Side-chain replacements in a minibinder against anhydro-N-acetylmuramic acid kinase

The starting design was a 76-residue minibinder that laid two helices against anhydro-N-acetylmuramic acid kinase from Gammaproteobacteria. Nothing was measured: all structures and outcomes described here were computed.

The target sequence, which may be one domain of the enzyme: MLPQPQLETKRLVLRPFTLSDSEIVAKLAGDKRITDMTANIPHPYELNMAKTWIATHQAQWESGKGVVYAVTLKSDQQLIGTVSFPSIEEGVGVLGYWIGVPYWGNGYAFEASRTLVDFAKEHLGMKYLEVMHLEENQQSQSVIRKLGVEYTDTRTNRMQGKDRRVKYYRSAL

The starting binder sequence: QNFDESSSDYRYLRAIVAAAVRIYRELAADASGDEKARLRRIFLNSFEFSFGGRFRRKDGSLFEYFKEVLRERLNQ

The two are predicted to dock like this:
């Protein structure tokens, strides 16, 4: 597998995380408005959790089973969030993302997601896009609509010791 | 357990566990016994959060095997 490439959008640079990003990741991801709406981020979210997460990214890329990007602003290189495929299996990519609360309302999640999806279609053999979000997470619905991913069903998942309702979406690319 | 060690899932979870153990050893190098115990809990919980939902649905026996491998290696 070649090194994970950097990607660019009009306003963003998508690059691999490094461990030096861990403090900003912990700060941004640790906001309860993000952890409450994101099933895979525990609260409180600690610096060492960010480090363990970042440490797995190279293995995900090298295996072809996932890819994780830091989302940064072109203007000042500020880390503002992440976009990823935590799962790529048999041409099906599951999209994940979050943008730090100070950066909401600017269309960054869609801009980053569109670019990553196009890259995965063209270079990673992705044929289908899946997205899911907690039923109560209204912010995710706008990004999913703009990406054109069709609702399939709502399921109950066991998450963090609780049953949570999760909306699933899937479309061919 | 009689897992197919050539499968992509087996190799993937093995690589993830190896990466986690490598970082744990770096963070724990000068840590007290209490700090090490806390780090081990963080690493096990992080593995569960990141991979448990997906891999339990896919192959729960394989996931539990690697969770135990992780637990054992963090205690070494």
């Amino acid at each position: 597998m070649l090194p994970q490439p950097q990607l660019e959008t009009k306003r963003l640079v998508l690059r691999p995380f490094t461990l030096s990003d861990s403090e900003i990741v912990a700060k941004l991801a640790g906001d309860k408005r993000i952890t409450d709406m994101t099933a895979n981020i525990p609260h409180p979210y600690e610096l060492n959790m960010a480090k363990t997460w970042i440490a797995t990214h190279q293995a995900q890329w090298e295996s072809g089973k996932g890819v994780v990007y830091a989302v940064t602003l072109k203007s000042d290189q500020q880390l503002i969030g992440t976009v990823s495929f935590p799962s790529i299996e048999e041409g099906v990519g599951v999209l994940g993302y979050w943008i730090g609360v100070p950066y909401w309302g600017n269309g960054y999640a869609f801009e980053a997601s569109r670019t990553l999806v196009d890259f995965a279609k063209e270079h990673l053999g992705m044929k289908y896009l899946e997205v899911m979000h907690l039923e109560e997470n209204q912010q995710s619905q706008s990004v999913i609509r703009k990406l054109g991913v069709e609702y399939t069903d709502t399921r109950t998942n066991r998450m963090q010791g609780k049953d949570r309702r999760v909306k699933y979406y899937r479309s061919a690319l | 357990q009689n897992f197919d060690e050539s499968s992509s899932d087996y190799r993937y979870l093995r690589a993830i566990v190896a990466a986690a153990v490598r970082i744990y050893r770096e963070l724990a190098a000068d840590a007290s016994g209490d700090e090490k115990a806390r780090l081990r809990r963080i690493f096990l919980n992080s593995f569960e959060f990141s991979f448990g939902g997906r891999f339990r649905r896919k192959d729960g026996s394989l996931f539990e095997y690697f969770k135990e491998v992780l637990r054992e290696r963090l205690n070494q």

On the binder's first helix, Ser8 made a hydrogen bond and Asp9 a salt bridge to target Lys65, while Tyr12 rested against target Gln60, Ser63 and Lys65. Binder Ile16, Ile23 and Leu27 followed a target helix, meeting its Thr56, Ala55 and Lys51, respectively. From the binder's second helix, Leu39, Ile42, Phe43 and Ser46 covered target Asn48, Met49 and Thr52, and binder Phe49 reached target loop residues Pro42 and Gln160. Binder Arg38 paired with target Glu46, and binder Arg54 and Lys58 with target Glu89. Each variant was compared with the baseline, meaning the best design up to that point.

1. I23Y put an aromatic ring in the binder's first helix, where isoleucine had touched target Ala55. The variant scored below the starting design and was set aside. Tyrosine reached target Leu19, Lys51, Thr52 and Ala55, but binder Leu27 lost its contact with target Lys51. The ring may have gained its wider reach by crowding out a neighbor.

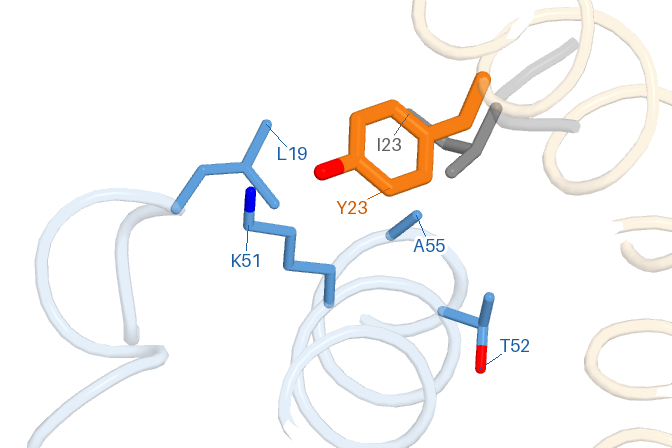
I23Y beside target Leu19, Lys51, Thr52 and Ala55, with the old side chain gray, the new one orange and target residues blue. The close-ups each come from a single predicted structure, whose polar contacts are dashed; a bond that most other predictions lack is treated as absent in the text.

2. S50Q lengthened a serine in the binder's second helix that had no lasting contact with the target. The predicted effect was strongly positive, and the variant became the baseline. Glutamine lay against target Trp53 and formed a hydrogen bond to target Thr56. It probably spanned a gap that serine could not, offering both a surface for packing and an amide suited to the threonine hydroxyl.

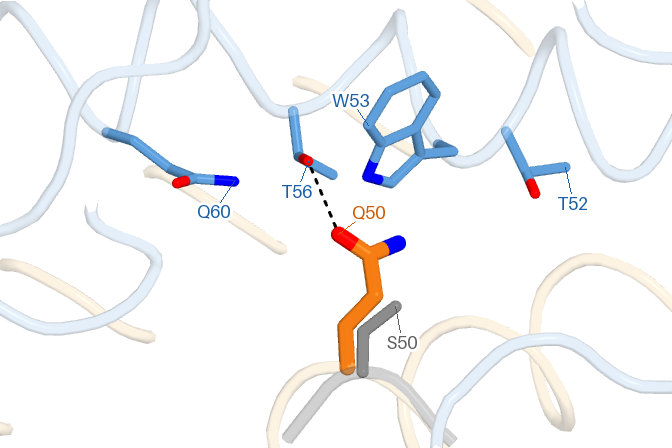
S50Q with target Thr52, Trp53, Thr56 and Gln60.

3. R54E reversed a charge in the binder's second helix, where arginine had hydrogen-bonded to the backbone of target Pro86 and leaned on target Ser87. This variant underperformed the baseline in silico by a wide margin and was dropped. It could not be placed reliably on the target, so its contacts were unknown. Losing a hydrogen-bond donor and bringing an acid near target Glu89 may have been more than this particular interface could absorb.

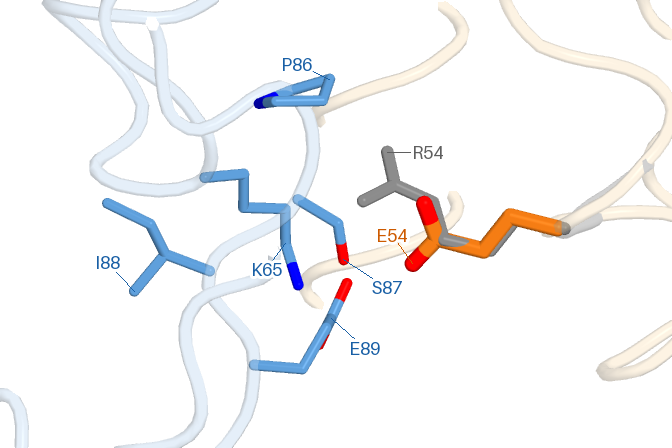
R54E laid onto the earlier design's pose, with target Lys65, Pro86, Ser87, Ile88 and Glu89.

4. A20L enlarged an alanine in the binder's first helix that had lacked a regular partner on the target. The variant outperformed the baseline in silico, and Leu20 was carried forward with Gln50. Leucine settled against target Thr52 and Thr56. Threonine bears a methyl group as well as a hydroxyl, so a nonpolar side chain long enough to reach it plausibly added useful packing.

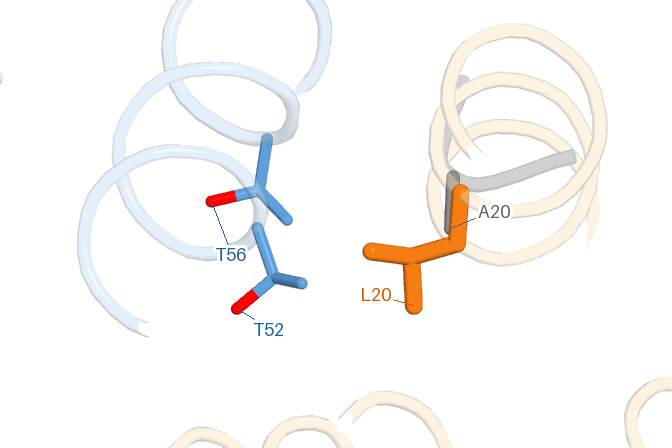
A20L with target Thr52 and Thr56.

5. R41Q removed a positive charge from the binder's second helix, at a position with no persistent target contact. The predicted effect was neutral, and the baseline stood. Glutamine found no partner either, which suggested that this position contributed little to recognition.

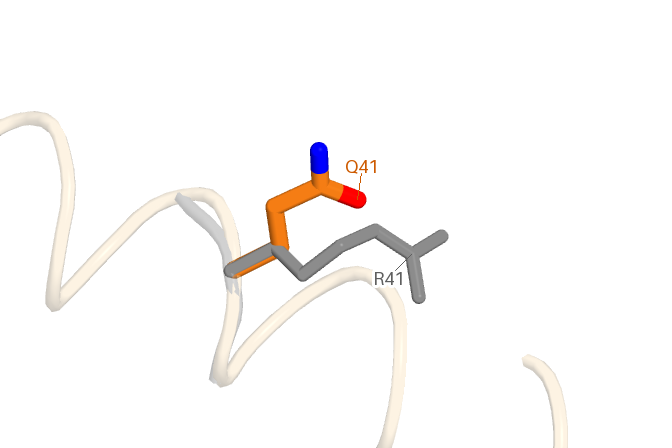
R41Q, with no target residue close enough to be drawn.

6. F43A removed a ring in the binder's second helix that had rested on target Thr52. The variant scored above the baseline, so Ala43 joined Leu20 and Gln50 in the binder. Alanine only grazed that threonine, but binder Ile23 and Ile42 now packed against it, and binder Leu27 reached target Asn48. In exchange, binder Ile16 left target Thr56, while binder Leu20 lost its packing and Ser46 its hydrogen bond with target Thr52. The ring had perhaps kept the surrounding side chains from a better overall fit.

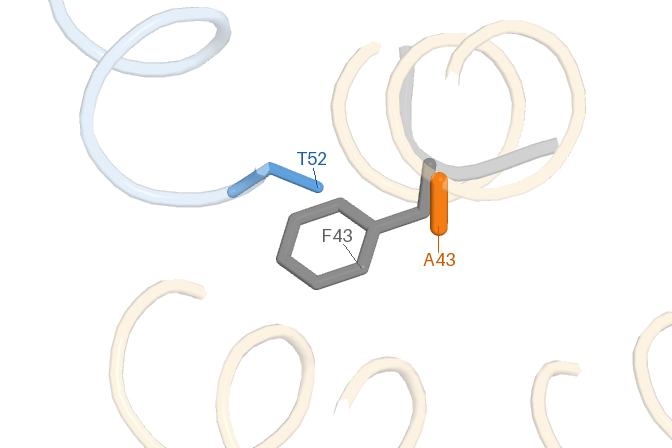
F43A with target Thr52.

7. A15W introduced a bulky indole in the binder's first helix, where alanine had just brushed target Ala59. The variant scored level with the baseline and was not kept. Tryptophan lay against target Glu62, and binder Arg54 traded its hydrogen bond to the backbone of target Pro86 for a salt bridge to target Glu89. A charged residue at the rim of the site probably offered the ring little nonpolar surface.

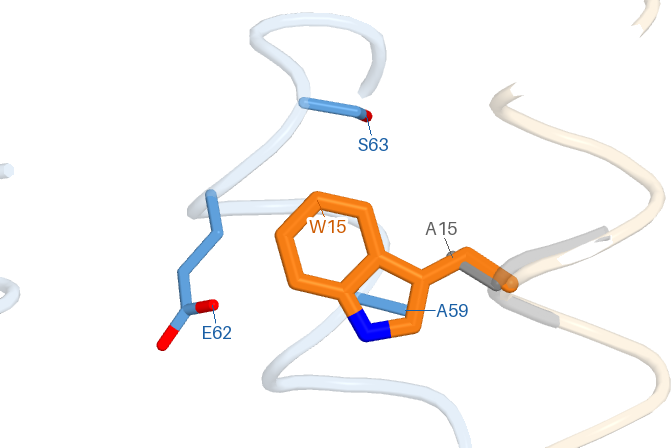
A15W with target Ala59, Glu62 and Ser63.

8. S46F placed a ring in the binder's second helix, where serine now made only glancing contact with target Thr52 and Trp53. The predicted effect was negligible, and serine stayed. Phenylalanine covered target Thr52, Trp53 and Thr56, but binder Gln50 lost its hold on the latter two, and binder Phe49 left target Pro42. The ring seemed to compete with the glutamine for the same patch, so that gains and losses canceled.

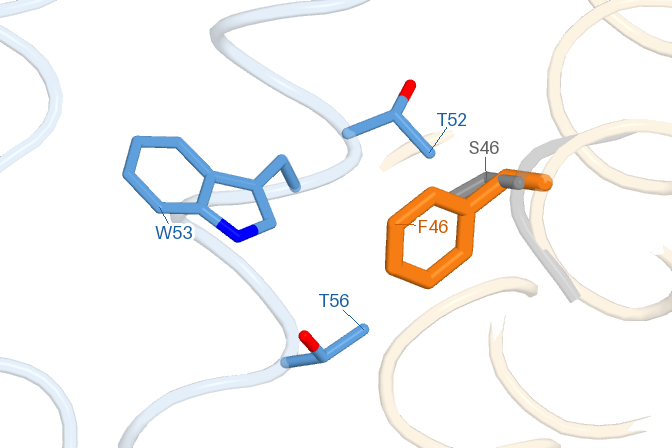
S46F with target Thr52, Trp53 and Thr56.

9. F49R put a charged side chain in the binder's second helix in place of the ring that had met target Pro42 and Gln160. In silico the variant matched the baseline, which was retained. Arginine kept only the proline contact, and binder Arg54 lost its hydrogen bond to the backbone of target Pro86. The aliphatic stem of the new arginine may have stood in for part of the ring.

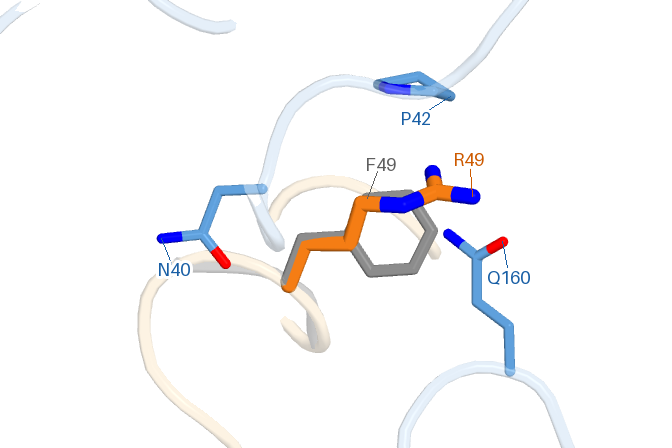
F49R with target Asn40, Pro42 and Gln160.

10. K58R exchanged one base for another in the binder's second helix, where lysine had formed a salt bridge with target Glu89 while lying near the like charge of target Lys65. The variant scored about the same as the baseline and was not adopted. Arginine preserved both relationships and also packed against the glutamate, while binder Phe49 lost touch with target Gln160. The unchanged pattern of charge probably accounted for the similar result.

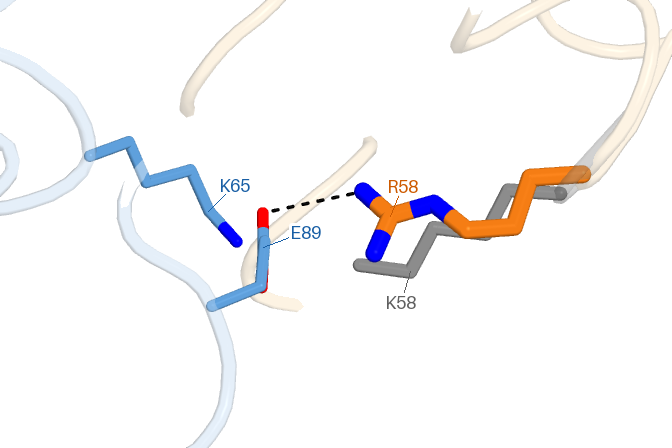
K58R with target Lys65 and Glu89.

11. I42M substituted a flexible chain for a branched one in the binder's second helix, where isoleucine had covered target Asn48, Met49 and Thr52. The predicted effect was neither positive nor negative, and isoleucine remained. Methionine kept the first two partners but not the threonine. Binder Leu27, Phe49 and Arg54 also lost their respective contacts with target Lys51, Gln160 and Pro86. The contacts did not explain why these losses carried no evident cost.

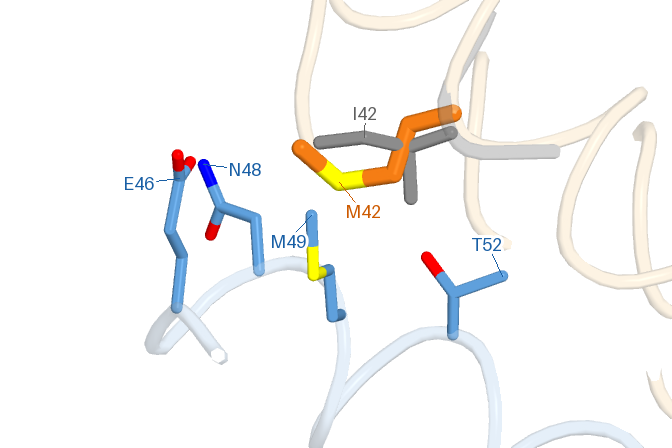
I42M with target Glu46, Asn48, Met49 and Thr52.

12. K58N shortened and neutralized the binder lysine that had paired with target Glu89 near target Lys65. The variant performed on a par with the baseline in silico and was not carried forward. Asparagine made no lasting target contact, but binder Arg54 took up a salt bridge to the glutamate and a hydrogen bond to the backbone of target Lys65, also approaching that residue's positive charge. The arginine may thus have compensated for the missing lysine.

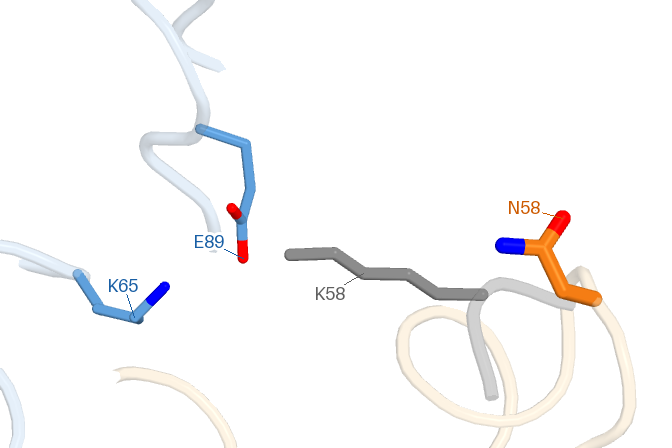
K58N with target Lys65 and Glu89.

13. A19S added a hydroxyl in the binder's first helix, where alanine had lightly touched target Ala55 and Thr56. No appreciable effect was predicted, and the baseline was unchanged. Serine skimmed the same residues and target Ala59, while binder Arg54 switched from the backbone of target Pro86 to a salt bridge with target Glu89. Lacking a hydrogen bond across the interface, the hydroxyl apparently added little.

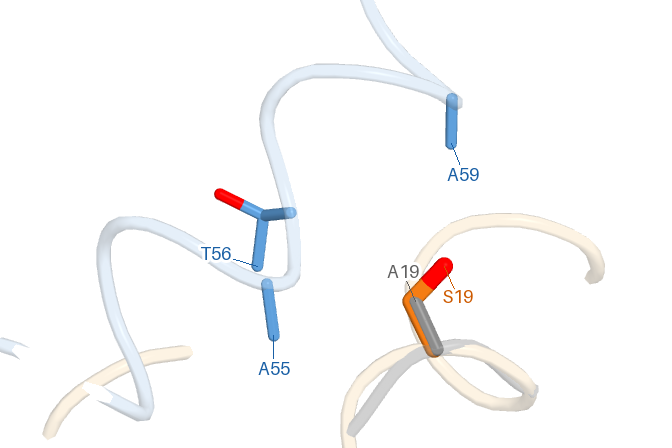
A19S with target Ala55, Thr56 and Ala59.

14. R38A truncated the arginine in the binder's second helix that had formed a salt bridge with target Glu46. The variant scored neither above nor below the baseline, so arginine was kept. Alanine did not engage the target. The ion pair was probably worth little, as is common where water competes for both charges.

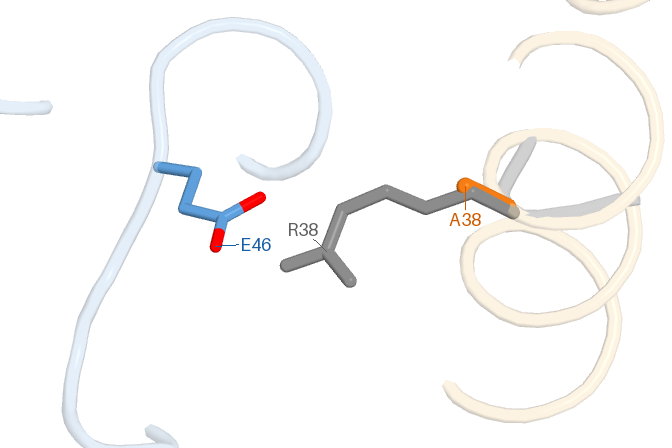
R38A with target Glu46.

15. R54E was made again, now in a binder carrying Leu20 and Ala43, whose arginine had hydrogen-bonded to the backbone of target Pro86 and both bonded to and packed against target Ser87. The predicted effect was neutral, and the baseline held. Glutamate formed a hydrogen bond to that serine, despite the nearby negative charge of target Glu89. The contrast with variant 3 suggested that better packing elsewhere had made the interface less dependent on the arginine, although the roles of A20L and F43A could not be separated.

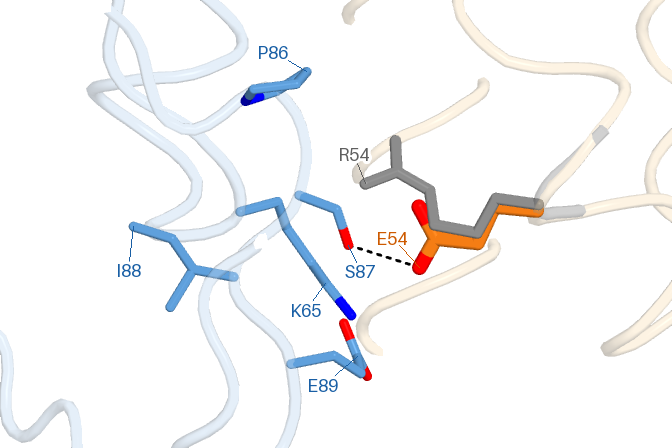
R54E with target Lys65, Pro86, Ser87, Ile88 and Glu89.

16. R54F put a nonpolar ring in place of the same binder arginine, the partner of target Pro86 and Ser87. This variant scored alongside the baseline and was not retained. Phenylalanine rested against target Glu89, and binder Phe49 lost its contact with target Gln160. Since basic, acidic and aromatic side chains fared alike, the position appeared permissive in this baseline.

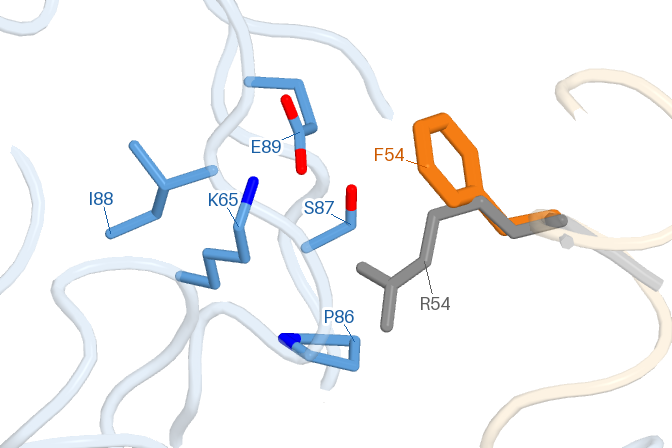
R54F with target Lys65, Pro86, Ser87, Ile88 and Glu89.

The best design overall combined the replacements A20L, F43A and S50Q. It scored far above the starting design, and its interface was predicted with confidence.

Its sequence: QNFDESSSDYRYLRAIVAALVRIYRELAADASGDEKARLRRIALNSFEFQFGGRFRRKDGSLFEYFKEVLRERLNQ

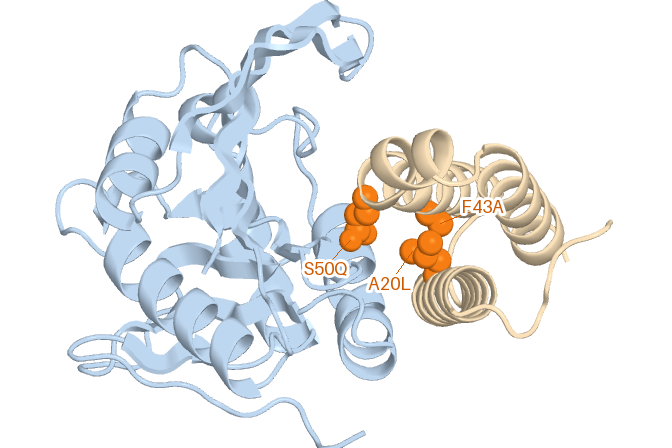
The whole final complex, with the target pale blue, the binder pale orange and the side chains that differ from the start as orange spheres.

The predictions favored a binder fitted closely to the target helix running from Asn48 to Ser63, especially around its Thr52, Trp53 and Thr56. The largest gain came from a long, neutral, polar side chain at binder position 50, where glutamine in the final model packed against target Trp53 and hydrogen-bonded to target Thr56 and Gln60. A larger aliphatic residue was favored at binder position 20 and a small one at 43. Around them, binder Ile23, Leu27, Leu39 and Ile42 supplied nonpolar packing, while binder Ser8, Asp9 and Tyr12, which were never varied, engaged target Lys65.

The predictions disfavored tyrosine at binder position 23 and phenylalanine at 43, and gave no reward for added bulk at 15 or 46. Binder charges at 38, 41 and 58 could each be removed with little predicted effect. Arginine was the safer choice at binder position 54, because an acid there, near target Glu89, was tolerated only after the packing along the target helix had improved.